Student: Which surface of the target, a type IV pilus protein from Pectobacterium, does this nanobody cover?

The target sequence is: MANMLLLITAILLAYFPGNSVAQGKSPAKYTVQPWVACINAASVKYFIDTLLIEAVMEQESSFNPHAVNRSNSDGSADYGLMMVNSGNIPKLIREGIISTEQDLLDKPCLNIQIGTRLLASHFQVCGITWNCLGSYNAGFGDKRHRLRENYADIIWKRYERLLRERRGIVLK

The starting nanobody is: QLQLVESGGGLVQAGGSMRLSCAASGSIISDYMGWHRQAPGKQRELVAAIHGDITAYDDSVKGRFTISRDNTKNTVYLQMNSLKVEDTAVYYCARLPSYSPFGIYWGQGTQVTVSS

Co-folded model of the target and the binder:
Amino acid sequence: MANMLLLITAILLAYFPGNSVAQGKSPAKYTVQPWVACINAASVKYFIDTLLIEAVMEQESSFNPHAVNRSNSDGSADYGLMMVNSGNIPKLIREGIISTEQDLLDKPCLNIQIGTRLLASHFQVCGITWNCLGSYNAGFGDKRHRLRENYADIIWKRYERLLRERRGIVLK
Amino acid sequence: QLQLVESGGGLVQAGGSMRLSCAASGSIISDYMGWHRQAPGKQRELVAAIHGDITAYDDSVKGRFTISRDNTKNTVYLQMNSLKVEDTAVYYCARLPSYSPFGIYWGQGTQVTVSS
Repeated sequence: MANMLLLITAILLAYFPGNSVAQGKSPAKYTVQPWVACINAASVKYFIDTLLIEAVMEQESSFNPHAVNRSNSDGSADYGLMMVNSGNIPKLIREGIISTEQDLLDKPCLNIQIGTRLLASHFQVCGITWNCLGSYNAGFGDKRHRLRENYADIIWKRYERLLRERRGIVLK
Repeated sequence: QLQLVESGGGLVQAGGSMRLSCAASGSIISDYMGWHRQAPGKQRELVAAIHGDITAYDDSVKGRFTISRDNTKNTVYLQMNSLKVEDTAVYYCARLPSYSPFGIYWGQGTQVTVSS
């Protein structure tokens, strides 16, 4: 009797993503280290530098594989390490890449692959540029140029720091 | 400036094999190297890439194509086996250096035509 109630309580806490204990009270900082191998694989597959993927991942989720944003003004949600937008889910299901949106949280390395693929697809649409990278956050709308630039500036600063720290490269 | 020169393209029968080469004018040991292709009316797409010991392939070529590199010759190869008419495209060598996320260097391209 008591063991079943404790199991139910533990299961309910694990399944409430908005639970403040699970989201806001973790003492351990999320880091990139568990994901380095998956980032390397995505980097080669999509021809995108690992530090750019890391910079985007840091900005999107702070390396939290369980990150969720449900506050987008268009009613969409974002999931996991690369904050994959829910608008992509129907196509991903048709392609057999995921079964449900929960896979984007439960399979962090798949999330990295999908997010990196999306980034690559954006470059195909508008070119391999900093402004085009901003479309990962702000989309392609004509009136969103400043939003794309703002996002790109944030990613640039993260990328520049990573180049300096990891490769000893100082950009002019 | 690093330059990339592709060679080895041409006409081949379906089911045949062909090897593309990409000679770089400088060291490629630390860089991402890849082969992209562009079929008529299509966007350029990544076919195969290599960085260090890690390789990746587009699903349509897995098991048929092999990317490799010879760092002493600064050369990257694409071995293409069991060629299909769908593989007809201009094939471009690509280099992404470790100091710029957007500085992809492209070769001039080499035509591969697979006849039925």

Tutor: It covers two largely hydrophobic patches of helix and loop. One centres on target V44 and F47, which meet residues from the binder's framework and all three CDR loops. The other, around target L52, F123 and W130, receives P101 and F102 of CDR3. Numbering is sequential along each chain, not by an antibody scheme. All structures and binding effects here are computed, and none is measured.

Student: What does L96I/F102N, in CDR3, do?

Tutor: Predicted affinity decreases sharply. Binder L96 originally rests against target F47 and I48, while F102 fills the W130 patch. The mutant has no reliable placement, but a small polar asparagine plausibly suits that greasy patch poorly. The isoleucine may also contribute.

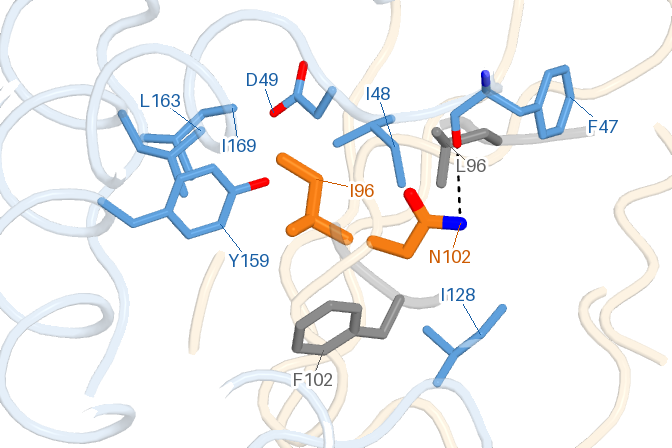
L96I/F102N, with old side chains gray, new ones orange, and target residues including F47, I48 and I128 blue. Throughout, dashed lines are the polar contacts of just the one model drawn; the text follows the consensus of the predictions, so the two can differ.

Student: And Y32F/S100G, in CDR1 and CDR3?

Tutor: It is expected to hurt badly. Binder Y32 hydrogen-bonds to target S43, while S100 only grazes target Y159. Phenylalanine lacks the hydroxyl and glycine can loosen a loop, but without a dependable complex either explanation is a guess.

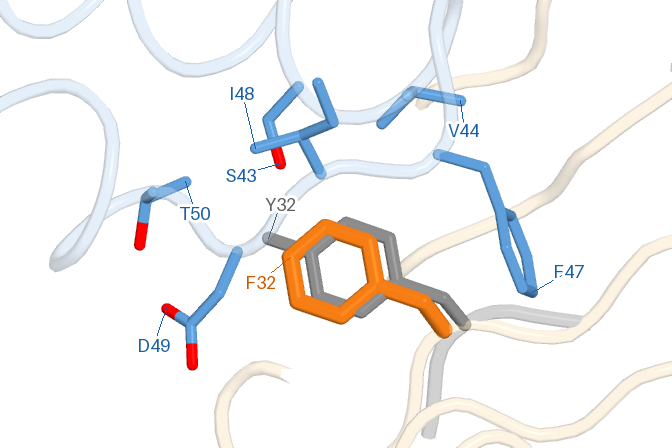
Y32F beside target S43, V44, F47 and D49.

Student: What about A56L/L96H, in CDR2 and CDR3?

Tutor: Computed binding goes far down, and the docking becomes uncertain. Binder A56 lies against target V44 and K45, where leucine may be too large. Histidine at 96 would also bring polarity next to target F47 and I48.

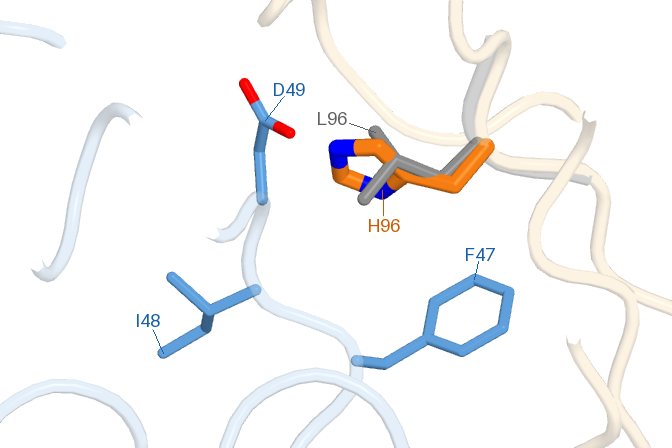
L96H laid onto the earlier pose, near target F47, I48 and D49.

Student: How does R95I/Y99M, in CDR3, fare?

Tutor: Predicted binding is greatly reduced, with no convincing pose. Binder R95 only brushes target F47, and Y99 skims target Y159, L163, I169 and L171. Such light contacts don't explain the loss, though these residues might support the loop's shape.

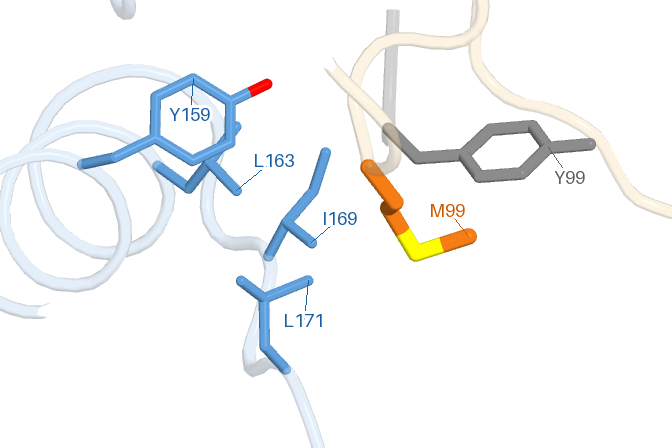
Y99M near target Y159, L163, I169 and L171.

Student: What happens with I54Y/P97L, in CDR2 and CDR3?

Tutor: Predicted affinity increases greatly, and this becomes the working design. Binder Y54 touches target N40 and V44, as isoleucine does, and neither residue at 97 holds a lasting contact. The bond from Y32 to target S43 disappears. A broader aromatic surface or a less constrained CDR3 could be responsible, but the contacts don't settle it.

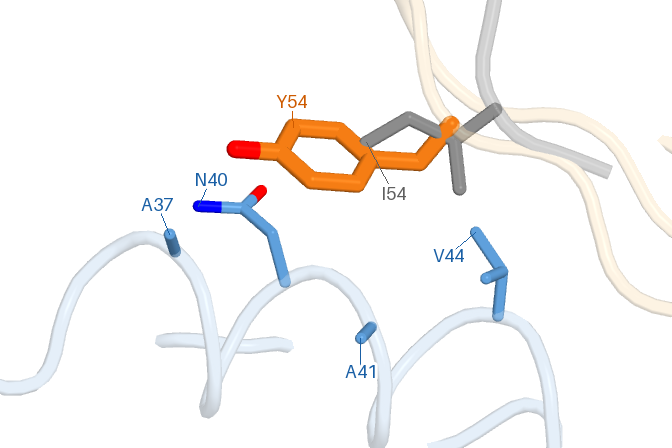
I54Y beside target A37, N40, A41 and V44.

Student: And F102M on top of that?

Tutor: It is predicted to strengthen binding, so it stays. Binder M102 keeps target F123, I128, T129 and W130 and trades L52 for L133, while binder I104 gains target I128. A flexible hydrophobic chain may fit this patch better than a rigid ring.

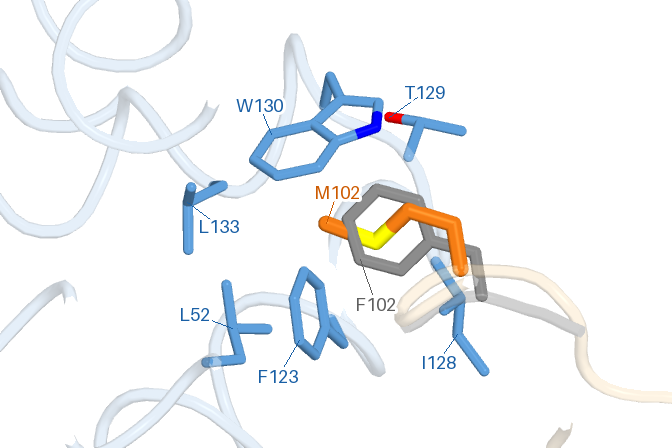
F102M among target L52, F123, I128, W130 and L133.

Student: What does L96Y do?

Tutor: Computed binding drops steeply. Binder L96 nestles against target F47, I48 and D49, and with tyrosine no trustworthy arrangement emerges. This mutation stands alone, so position 96 itself is sensitive, probably to size and shape.

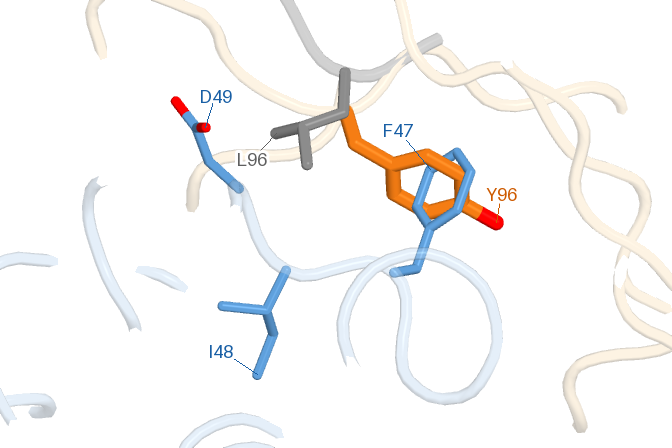
L96Y laid onto the earlier pose, by target F47, I48 and D49.

Student: Suppose Y54I/M102F restores two starting residues?

Tutor: That is expected to hurt. Both positions keep their target partners, and binder Y32 even regains its bond to target S43. The difference may lie in closeness of fit, consistent with the earlier preference for M102.

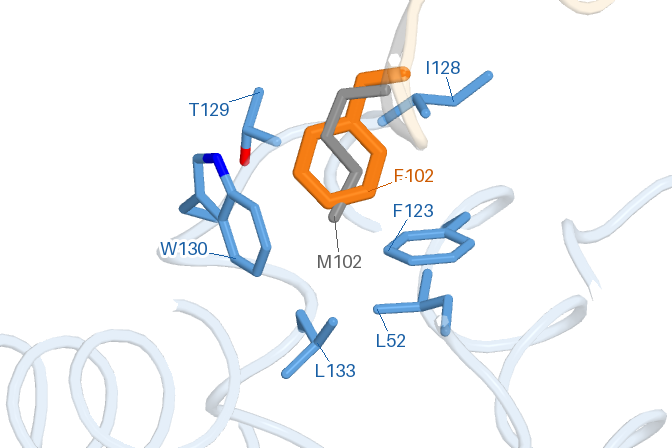
M102F among target F123, I128, T129, W130 and L133.

Student: What about M33W, in CDR1?

Tutor: Predicted binding is reduced. Either side chain hardly reaches target F47, but the neighbours shift. Binder Y32 loses packing with target V44 and D49, and L96 also loses D49. Although Y32 bonds to target S43 and binder H51 reaches V44, the bulky ring seems to disturb more than it adds.

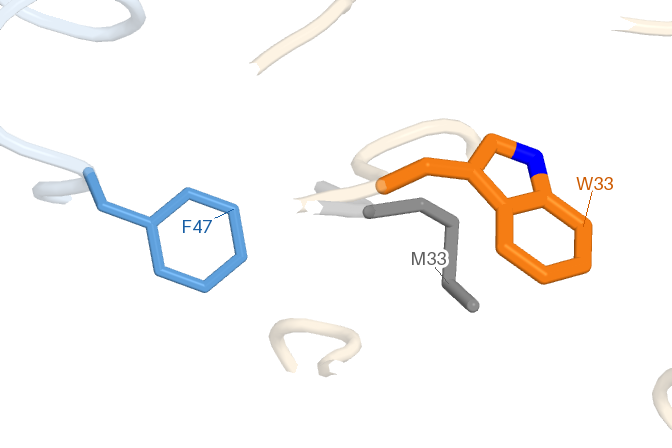
M33W near target F47.

Student: And Y54D/S100W?

Tutor: Predicted affinity decreases markedly. Binder D54 keeps target V44 but loses N40, W100 reaches target L171, and L96 loses target D49. Placing a charge against valine may be costly, though the tryptophan could share the blame.

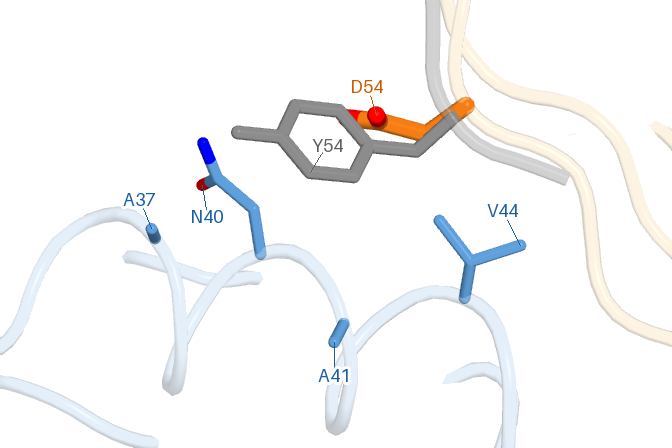
Y54D beside target A37, N40, A41 and V44.

Student: How about A49S/P101N, in CDR2 and CDR3?

Tutor: It is predicted to weaken binding severely, leaving no credible pose. In the working design, A49 touches target V44 and F47, and P101 sits against target L52, W130 and Y159. Both mutations put polar groups at greasy sites, a likely penalty.

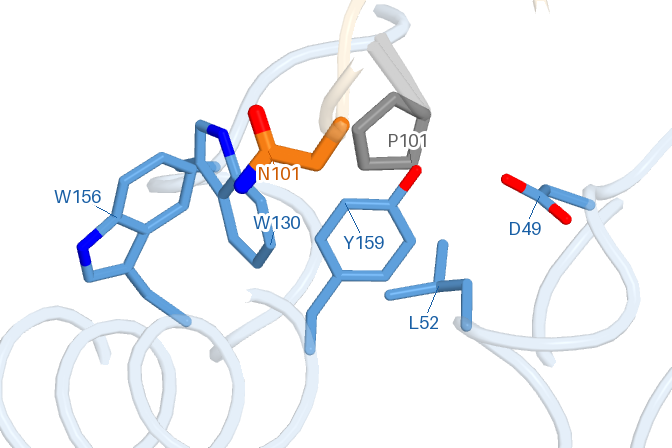
P101N laid onto the earlier pose, near target L52, W130 and Y159.

Student: What comes of A49V/L96W?

Tutor: Computed binding goes down a long way, and the nanobody docks differently. Both positions leave target F47: V49 meets target W156, and W96 meets target W130, W156, E160 and L163. The larger side chains probably cannot fit the original interface.

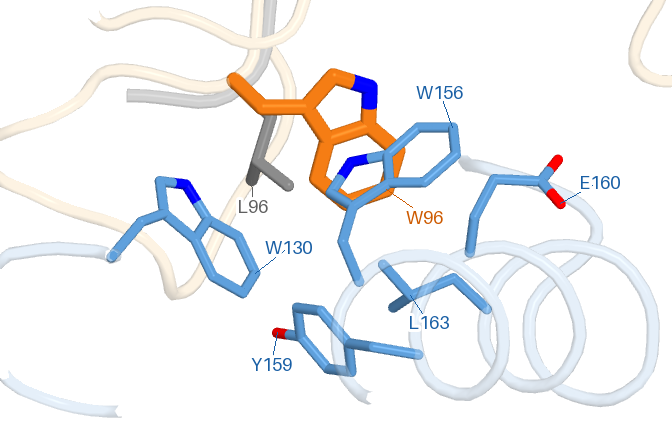
L96W with the old binder laid onto the new pose, near target W130, W156, E160 and L163.

Student: And Y54M/P101E?

Tutor: This mutant is expected to hurt greatly. Binder M54 loses target N40, and E101 retains target W130 but loses L52 and Y159. Binder Y32 also slips off target F47, D49 and T50, and new contacts elsewhere don't compensate. Glutamate in a hydrophobic site is a reasonable suspect, though its effect isn't isolated.

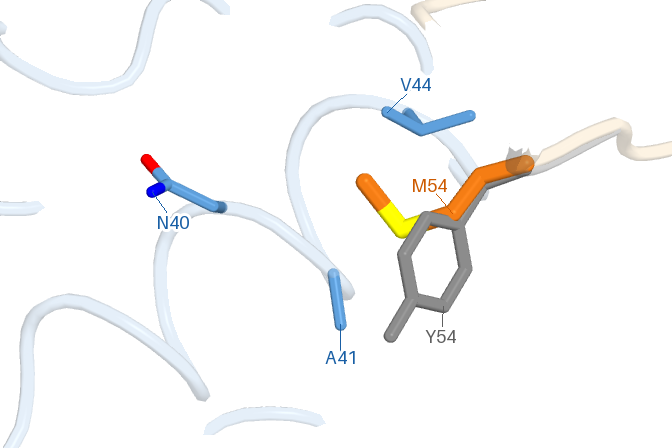
Y54M with the old binder laid onto the new pose, by target N40, A41 and V44.

Student: What does S30N/Y32L, in CDR1, do?

Tutor: Predicted binding is improved, and both mutations join the working design. Position 30 makes no stable contact either way. Binder L32 gives up tyrosine's hydrogen bonds to target T50 and its contacts with S43 and D49, settling against V44, F47 and I48, a nonpolar set that should suit leucine. Binder Y54 gains target A37, and Y57 forms a backbone hydrogen bond to target K45, although binder K62 brings a like charge near that lysine. The credit belongs to the pair.

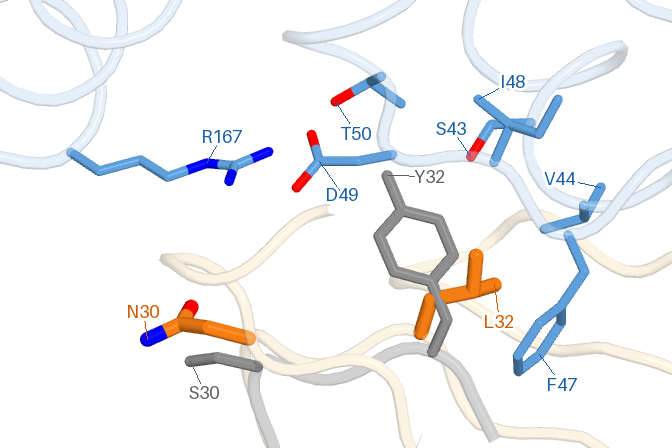
S30N/Y32L with target V44, F47, I48 and T50.

Student: What about M102L?

Tutor: Predicted binding is essentially unchanged, so M102 stays. Leucine keeps target F123, I128, T129 and W130 while losing L52 and L133, which suggests that covering the core of this patch is enough.

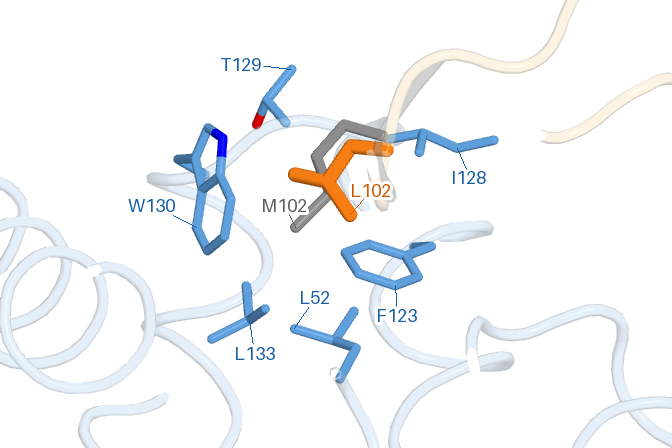
M102L among target L52, F123, I128, W130 and L133.

Student: And A56L by itself?

Tutor: Computed binding goes down. Leucine still touches target V44 and K45, but binder Y57 loses its backbone bond to K45, and binder L46 loses target F47. Binder K62 also moves away from K45, so the extra bulk may be wedging the surfaces apart.

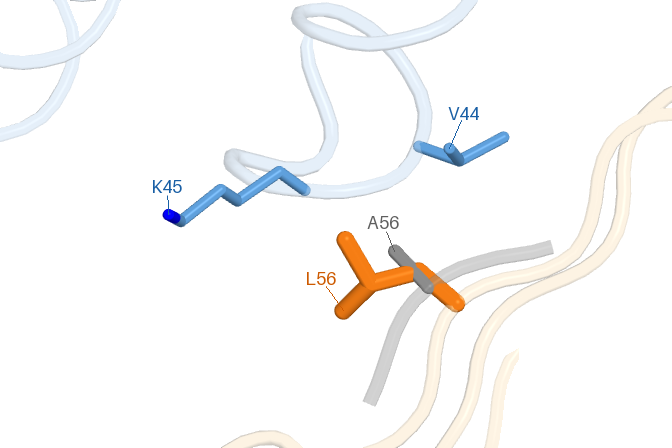
A56L beside target V44 and K45.

Student: Which design comes out best overall?

Tutor: The one carrying S30N/Y32L/I54Y/P97L/F102M. Its predicted binding is far stronger than the start's, and its interface is modelled with confidence.

Its sequence is: QLQLVESGGGLVQAGGSMRLSCAASGSIINDLMGWHRQAPGKQRELVAAIHGDYTAYDDSVKGRFTISRDNTKNTVYLQMNSLKVEDTAVYYCARLLSYSPMGIYWGQGTQVTVSS

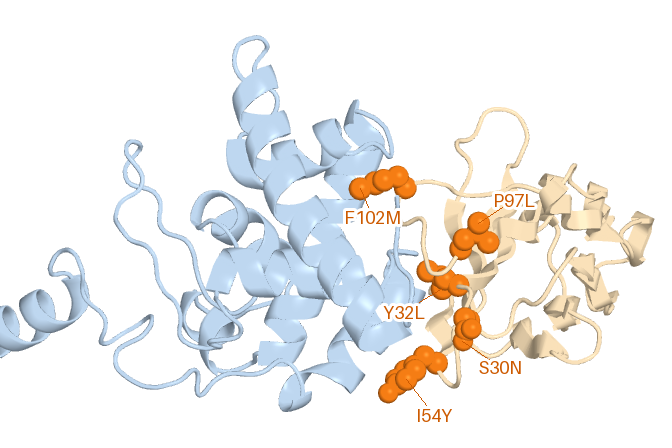
The final complex, with the target pale blue, the binder pale orange and the mutated side chains as orange spheres.

Student: So what does this target want from a binder?

Tutor: The predictions favor a snug hydrophobic fit on both patches. Around target V44 and F47, that means leucine at binder 32 and 96, small alanines at 49 and 56, and tyrosine at 54, supported by H36, L46, A94 and I104. Around target W130, it means proline at 101 and methionine or leucine at 102. Polar links complete the interface: binder D59 forms a salt bridge with target K45, and Y57 and S98 make backbone hydrogen bonds to target K45 and R167, respectively.

The predictions disfavor extra bulk at 33, 56 and 96. They also argue against polar replacements at 49, 101 and 102 and a negative charge at 54, though that evidence, like the preference at 32, comes from paired mutations.